Mutating a nanobody against a DUF1326 domain-containing protein

The target is a DUF1326 domain-containing protein from a Kordiimonadaceae bacterium: MAECCSCEIPCPCNFGLGTNMQCDGNRLIEIYQGSIGEHDLAGIRFVVTFEMGVWSRIYVDENMSESQKDAFDAIFPIGFAGFASQARSIDTVAISVDRQDDLIIKFSTPVSTVEMSPVQGRDGGLITVDGLPYNAFYNYVQYQAVVHTHDGPEHNWSHKGTNGFTSRMIAKG

The starting binder is a nanobody: QVQLQESGGGLVQAGGSLRLSCAASGNIDPKRARGWYRQAPGKEREFVAAIYLLDNTVYADSVKGRFTISRDNAKNTVYLQMNSLKPEDTAVYYCASGWNDYWGQGTQVTVSS

Co-folded model of the target and the binder:
Amino acid sequence: MAECCSCEIPCPCNFGLGTNMQCDGNRLIEIYQGSIGEHDLAGIRFVVTFEMGVWSRIYVDENMSESQKDAFDAIFPIGFAGFASQARSIDTVAISVDRQDDLIIKFSTPVSTVEMSPVQGRDGGLITVDGLPYNAFYNYVQYQAVVHTHDGPEHNWSHKGTNGFTSRMIAKG
Amino acid sequence: QVQLQESGGGLVQAGGSLRLSCAASGNIDPKRARGWYRQAPGKEREFVAAIYLLDNTVYADSVKGRFTISRDNAKNTVYLQMNSLKPEDTAVYYCASGWNDYWGQGTQVTVSS
């Protein structure tokens, strides 16, 4: 997954240390492999636009097949229950994703645009974090927002230099 | 044309119960997700409950333990059992397909104190 939010770097919410747990964000989720029952999860793609703990809006890739849509319905209430319980909408939209040599990541929906780049670490390498308290945050790589805009039905924002990350979500039932 | 039709709304005293029904036309897959939303005057529409493909259910925190969503696939109908009703539950209740492609016209629920 890839996310930008409104938090400063480092984001205390991702460490489980935030007192208010408030951030405005866009999270791209792409499932590369997995199953639930007889449903193959590979190729599921959606963006969650959110104010953490307050609301979410779910934007599902319009190019998903009918079997992938069924797989989404099977996994979403289990793997993403927190967003599901606060979702104001689930819409089928065009989603654009562009990755440049695993460095710059761009993704967009009709209402949000994200461009994010890695924060440089020692020797110009990636900054990684291990041992974070959430199953969604395996192989966490620290990014920053180059562009993060949202112009939605109820809210809008624009952020630069704020928190971004990539990670793997690893779950088993 | 696909239609979702809500019924079962009305006036009830606080602490009382109502059961809402959402009948769907045959165009809507009876196994796919369906949800309930509500809107009070002057407020944004909010999520209430949904039932998903494998019968997993999700509830807003404000209704957990009081409301139960269920469905009858043979009738292509989803139900919302509302118990222990409070005045703050007063709203128009809408049924929607799980991907919000189709919405019903809404049914009024009014809870008197």

Residues are numbered sequentially along each chain, not by an antibody scheme. The site on the target includes a helical stretch where acidic E66, D70 and D73 lie among K69 and nonpolar F72, A74, F76, P77 and I78. It extends to helical A84 and S85, strand residues such as V60 and I90, and loop residues such as I36, H39 and R88.

All structures and binding outcomes here are computed rather than measured. Each mutant is made from and compared with the reference, the best design so far.

Is the binder predicted to bind better with Y to D at position 52, L to I at position 54 and Y to I at position 59? In CDR2, Y52 rests against target D73, F76 and P77, L54 meets target I36 and A74, and Y59 grazes target S85.

No, it is predicted to bind far worse, and no reliable complex emerges. Putting a carboxylate where a ring met target D73 is a plausible cause, but the three mutations are not separated.

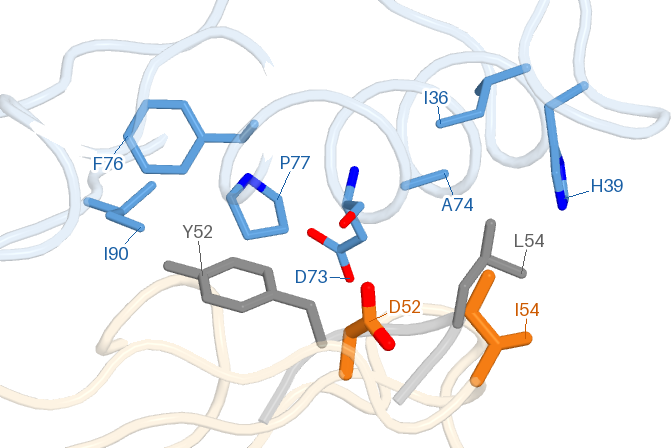
Y to D at position 52 and L to I at position 54 are overlaid on the earlier pose near target I36, D73, A74 and P77, with old side chains gray, new ones orange and target residues blue. Here and below, any dashes link polar atoms that lie close in one sampled model; the text goes by what most predictions agree on, which may be fewer bonds.

Were the binder to carry G to F at position 98, how would it fare? This CDR3 glycine only brushes target I90.

Likely better, and this mutant becomes the reference. F98 lies against target I90, and binder L53 gains contact with target H39 and A74, although binder N100 loses its hydrogen bond to the I90 backbone. Covering more nonpolar surface probably outweighs that loss.

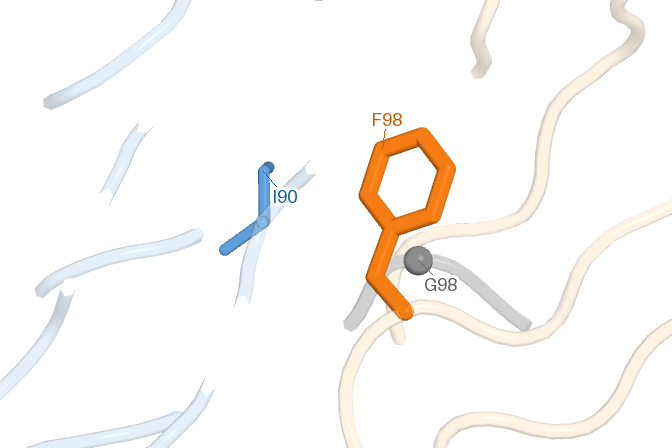
G to F at position 98 is shown beside target I90.

Should we worry about combining A to T at position 33, V to N at position 58 and F to G at position 98? The backbone of A33 in CDR1 hydrogen-bonds to target D73, V58 in CDR2 touches target P77, A84 and S85, and F98 meets target I90.

Yes, binding is predicted to worsen greatly, with no dependable placement of the binder. Removing the ring and making position 58 polar may both cost nonpolar contact, though the threonine could also contribute.

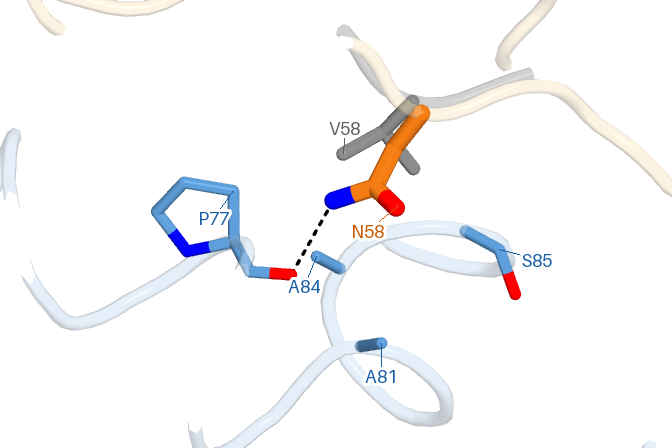
V to N at position 58 is shown with target P77, A84 and S85.

True or false: R to L at position 32, W to Y at position 99 and D to S at position 101 together strengthen predicted binding. R32 in CDR1 forms salt bridges with target E66 and D70. In CDR3, W99 nestles among target V60, K69 and F72 and hydrogen-bonds to D73, while binder D101 sits near the like charge of target D91.

False; predicted binding is far weaker, and the pose is uncertain. Any relief of repulsion at position 101 seems too small to offset losing the arginine's charge and the tryptophan's broad ring.

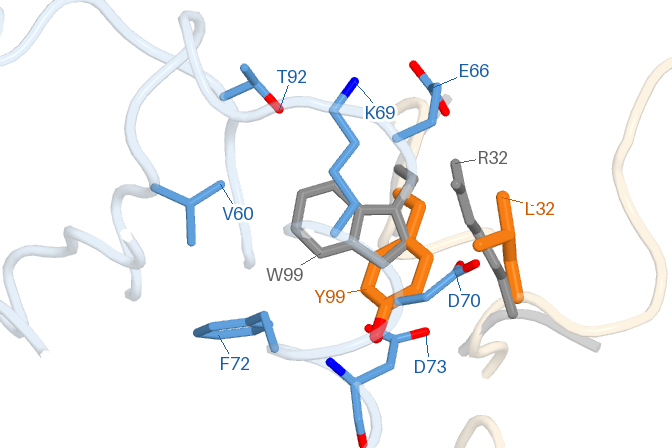
W to Y at position 99 and R to L at position 32 are overlaid on the earlier pose near target V60, E66, D70, F72 and D73.

Is the binder expected to bind better with N to T at position 56? This CDR2 asparagine touches target P77 and I78.

No, the prediction is about the same, so the reference keeps N56. T56 touches only target P77, while binder L54 picks up target I36. These small shifts may cancel out.

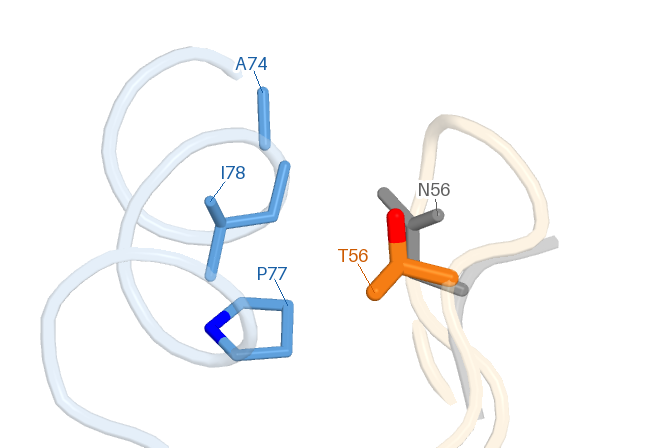
N to T at position 56 is shown with target A74, P77 and I78.

How would the binder fare with Y to R at position 52 alone? The tyrosine lies across target D73, F76 and P77.

Likely far worse than the reference, with no convincing bound arrangement. Arginine could in principle pair with target D73, but this patch appears to need the shape and packing of tyrosine more than a complementary charge.

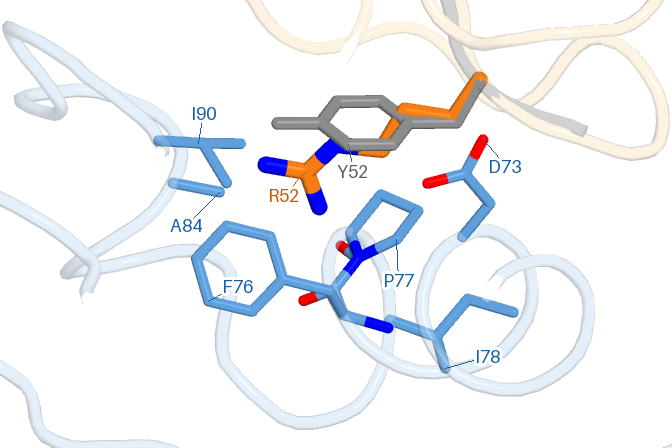
Y to R at position 52 is overlaid on the earlier pose near target D73, F76 and P77.

Is N to Y at position 56 a cause for concern? The reference's asparagine sits against target P77 and I78.

Yes, binding is predicted to worsen. Y56 touches the same two residues, so the contacts do not explain the drop. Since threonine is tolerated, the position may prefer a small side chain.

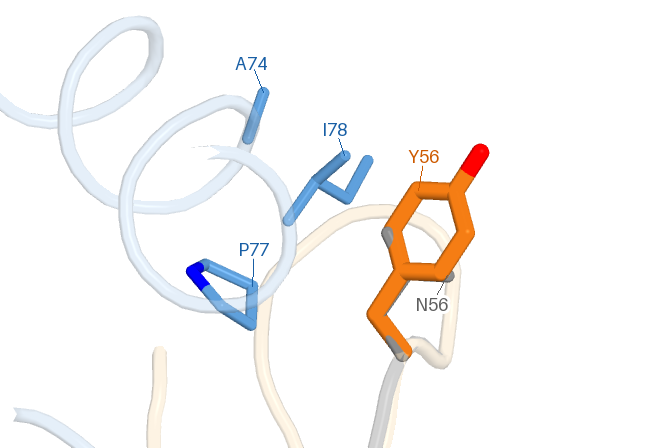
N to Y at position 56 is shown with target A74, P77 and I78.

True or false: modelled binding improves with R to Y at position 32, Y to H at position 52 and N to F at position 56. R32 pairs with target E66 and D70, Y52 covers target D73, F76 and P77, and N56 meets target P77 and I78.

False; binding is expected to be much weaker, and the complex cannot be modelled with confidence. The mutant gives up a positive charge, shrinks the ring at 52 and adds bulk at 56, any of which might hurt.

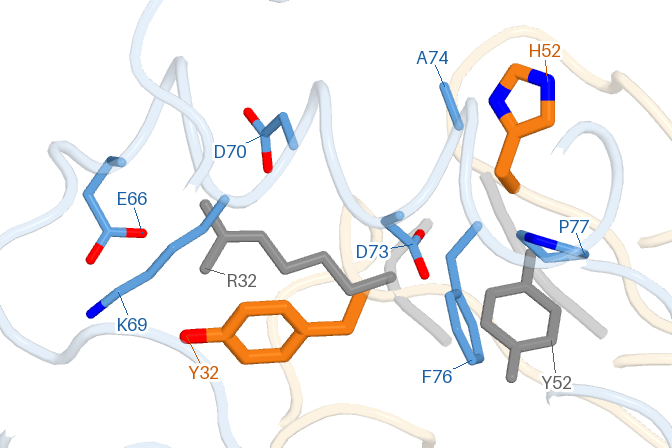
Y to H at position 52 and R to Y at position 32 are shown with target E66, D70, D73, F76 and P77.

Is the binder predicted to bind better with Y to A at position 52, N to Y at position 56 and W to Y at position 99? Y52 and N56 both touch target P77, and W99 contacts target V60, K69, F72 and D73.

No, it is predicted to do far worse, leaving no trustworthy contacts to inspect. Y56 is already unfavorable alone, and trimming two aromatic side chains around target D73 probably adds to the damage.

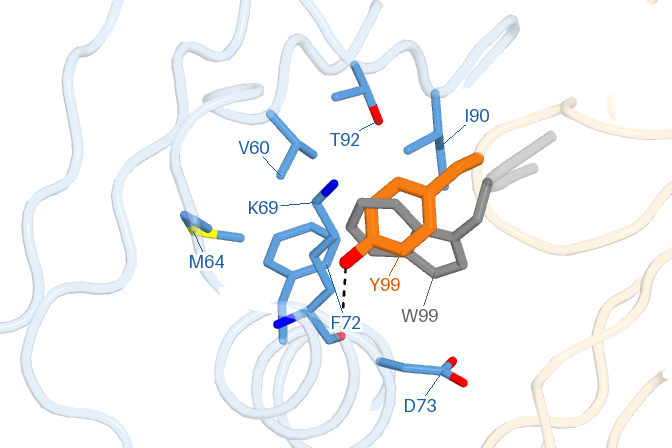
W to Y at position 99 is shown with target V60, K69, F72 and D73.

Were the binder to carry Y to S at position 52, L to Y at position 53 and Y to Q at position 59, how would it fare? Y52 rests on target D73, F76 and P77, its CDR2 neighbor L53 meets target H39, D70, D73 and A74, and Y59 skims target S85.

Likely far worse, again without a reliable pose. Every replacement of Y52 so far accompanies a large predicted loss, which makes the serine a suspect, though only the arginine mutant isolates that position.

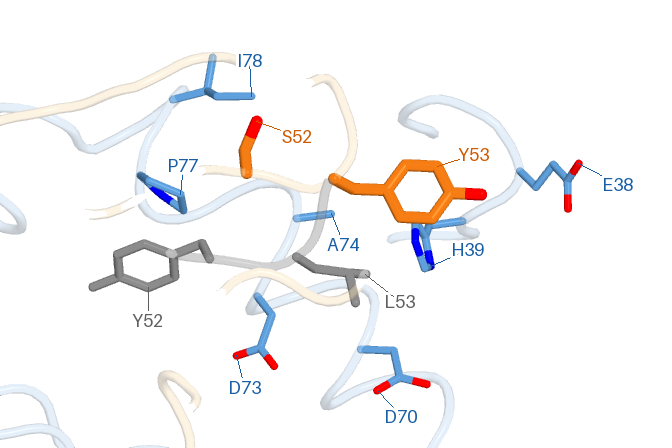
L to Y at position 53 and Y to S at position 52 are shown with target H39, D70, D73 and P77.

Should we worry about R to G at position 32? Besides its salt bridges to target E66 and D70, the arginine hydrogen-bonds to the E66 backbone and leans on K69.

Yes, predicted binding falls sharply. G32 makes no lasting contact, binder A33 loses its backbone hydrogen bond to target D73, and binder L53 leaves target H39. The arginine probably both matches the acidic helix and steadies nearby contacts, while glycine may loosen the loop.

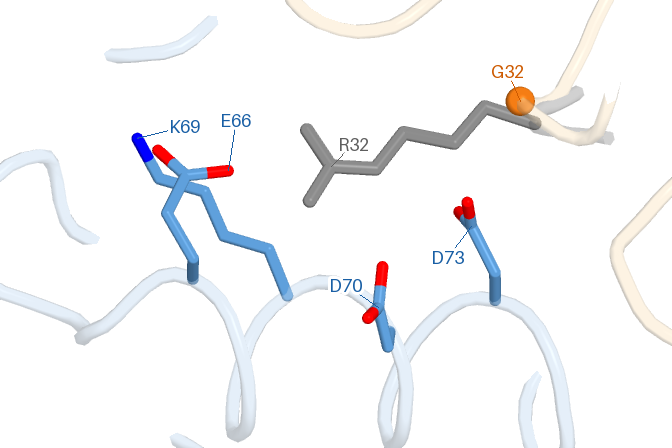
R to G at position 32 is shown with target E66, K69, D70 and D73.

True or false: A to Y at position 33, L to F at position 53 and N to T at position 56 together strengthen computed binding. A33 bonds through its backbone to target D73, L53 touches target H39, D70, D73 and A74, and N56 touches target P77 and I78.

True, predicted binding improves, and this mutant becomes the reference. Y33 keeps the backbone bond and reaches target I90, F53 keeps the leucine's contacts and adds a backbone hydrogen bond to target D73, and T56 touches target P77. Binder N100 gains hydrogen bonds to the target I90 backbone, while framework Y37 loses its packing and E44 its salt bridge with target R88. Threonine alone makes little difference, so the gain probably comes from position 33, position 53 or both.

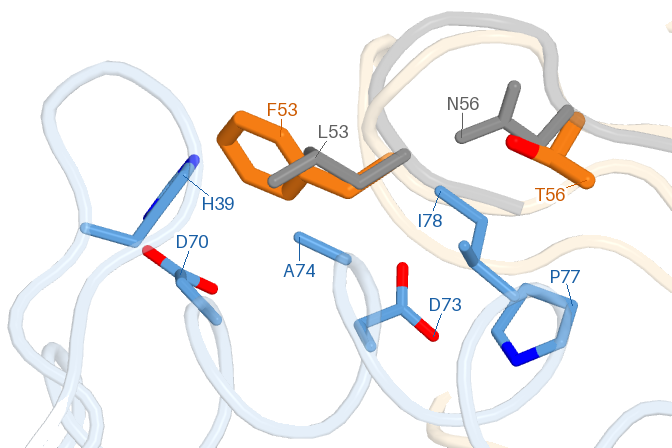
L to F at position 53 and N to T at position 56 are shown with target H39, D70, D73 and P77.

Is the binder expected to bind better with Y to D at position 33, F to L at position 53 and T to N at position 56? Y33 contacts target D73 and I90, F53 lies against target H39, D70, D73 and A74, and T56 meets target P77.

No, it is predicted to bind worse. D33 keeps the backbone bond but loses target I90 and brings a negative charge beside target D73. L53 lacks the contact with target H39, and N56 regains target I78. Repulsion and lost packing at position 33 are a reasonable explanation, though not an isolated one.

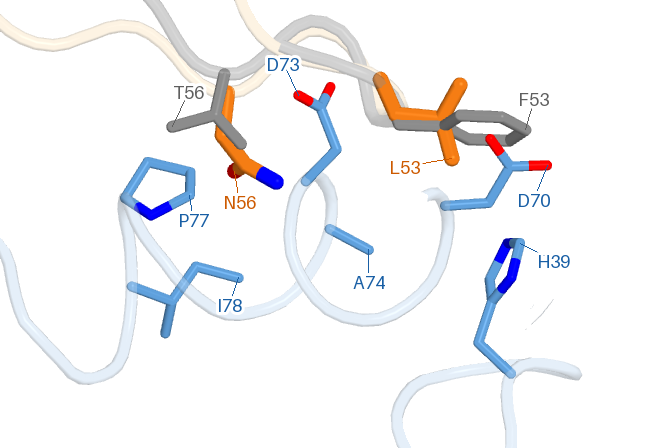
F to L at position 53 and T to N at position 56 are shown with target H39, D73, P77 and I78.

How would the binder fare with T to N at position 56, V to N at position 58 and F to G at position 98? T56 touches target P77, V58 rests on target A84 and S85, and F98 now only grazes target E66.

Likely far worse than the reference. N56 still meets target P77, but N58 hardly reaches target A84 and G98 just skims target T92. Binder F53 and L54 also lose target D70 and I36, respectively. Since position 56 tolerates either residue and F98 has little contact to lose, the polar replacement for valine is the likeliest cause.

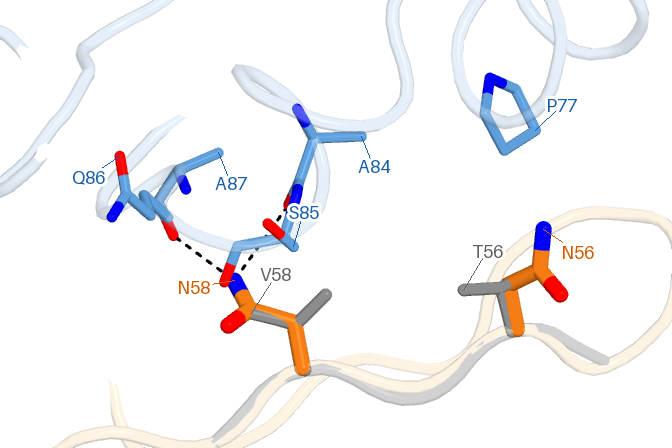
V to N at position 58 and T to N at position 56 are shown near target P77, A84 and S85, with the old binder overlaid on the new pose.

Should we worry about F to L at position 53, Y to H at position 59 and F to G at position 98? F53 contacts target H39, D70, D73 and A74, whereas Y59 and F98 only brush target S85 and E66, respectively.

No, binding is predicted to improve, and this mutant becomes the reference. L53 keeps the phenylalanine's contacts, including the backbone bond to target D73. H59 still only grazes target S85, and G98 has no stable contact. These contacts do not explain the gain, but neither phenylalanine appears necessary in this background.

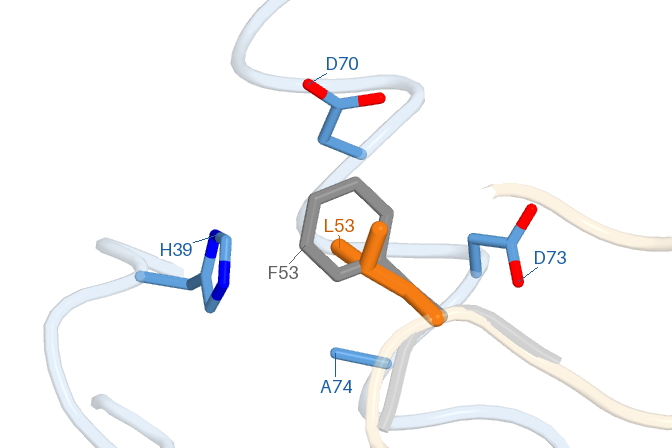
F to L at position 53 is shown with target H39, D70, D73 and A74.

This mutant is the best design overall: QVQLQESGGGLVQAGGSLRLSCAASGNIDPKRYRGWYRQAPGKEREFVAAIYLLDTTVHADSVKGRFTISRDNAKNTVYLQMNSLKPEDTAVYYCASGWNDYWGQGTQVTVSS

It differs from the start by A to Y at position 33, N to T at position 56 and Y to H at position 59. It is predicted to bind far better than the starting nanobody, and its interface is modelled with confidence.

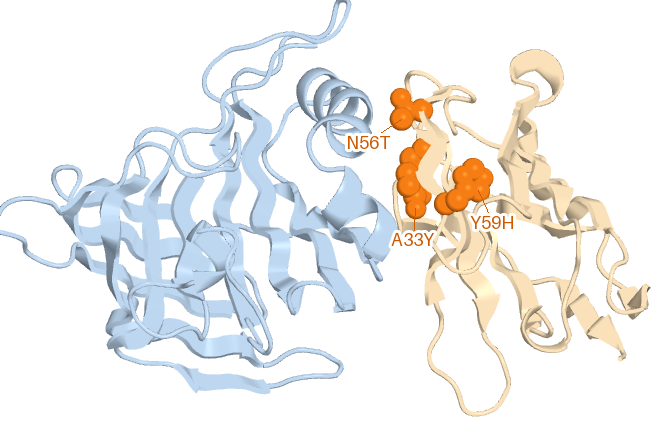
The whole final complex shows the target in pale blue and the binder in pale orange, with side chains that differ from the start as orange spheres.

Against this target, the predictions favor a binder that surrounds D73 on the helix and reaches I90 on the strand. They favor arginine at binder position 32 to pair with target E66 and D70, and tyrosine at 52 to cover target D73, F76 and P77. With support only from combined mutations, they also favor tryptophan at 99 against target V60, F72 and D73, nonpolar valine at 58, and tyrosine at 33, which joins binder N100 in holding target I90.

Position 53 accepts leucine or phenylalanine, and position 56 suits small threonine or asparagine. A ring at 98 helps the starting design but seems dispensable once Y33 reaches target I90. The predictions argue against removing R32 or Y52 and against a bulky ring at 56, and more tentatively against an acid at 33, a polar residue at 58 or a smaller ring at 99.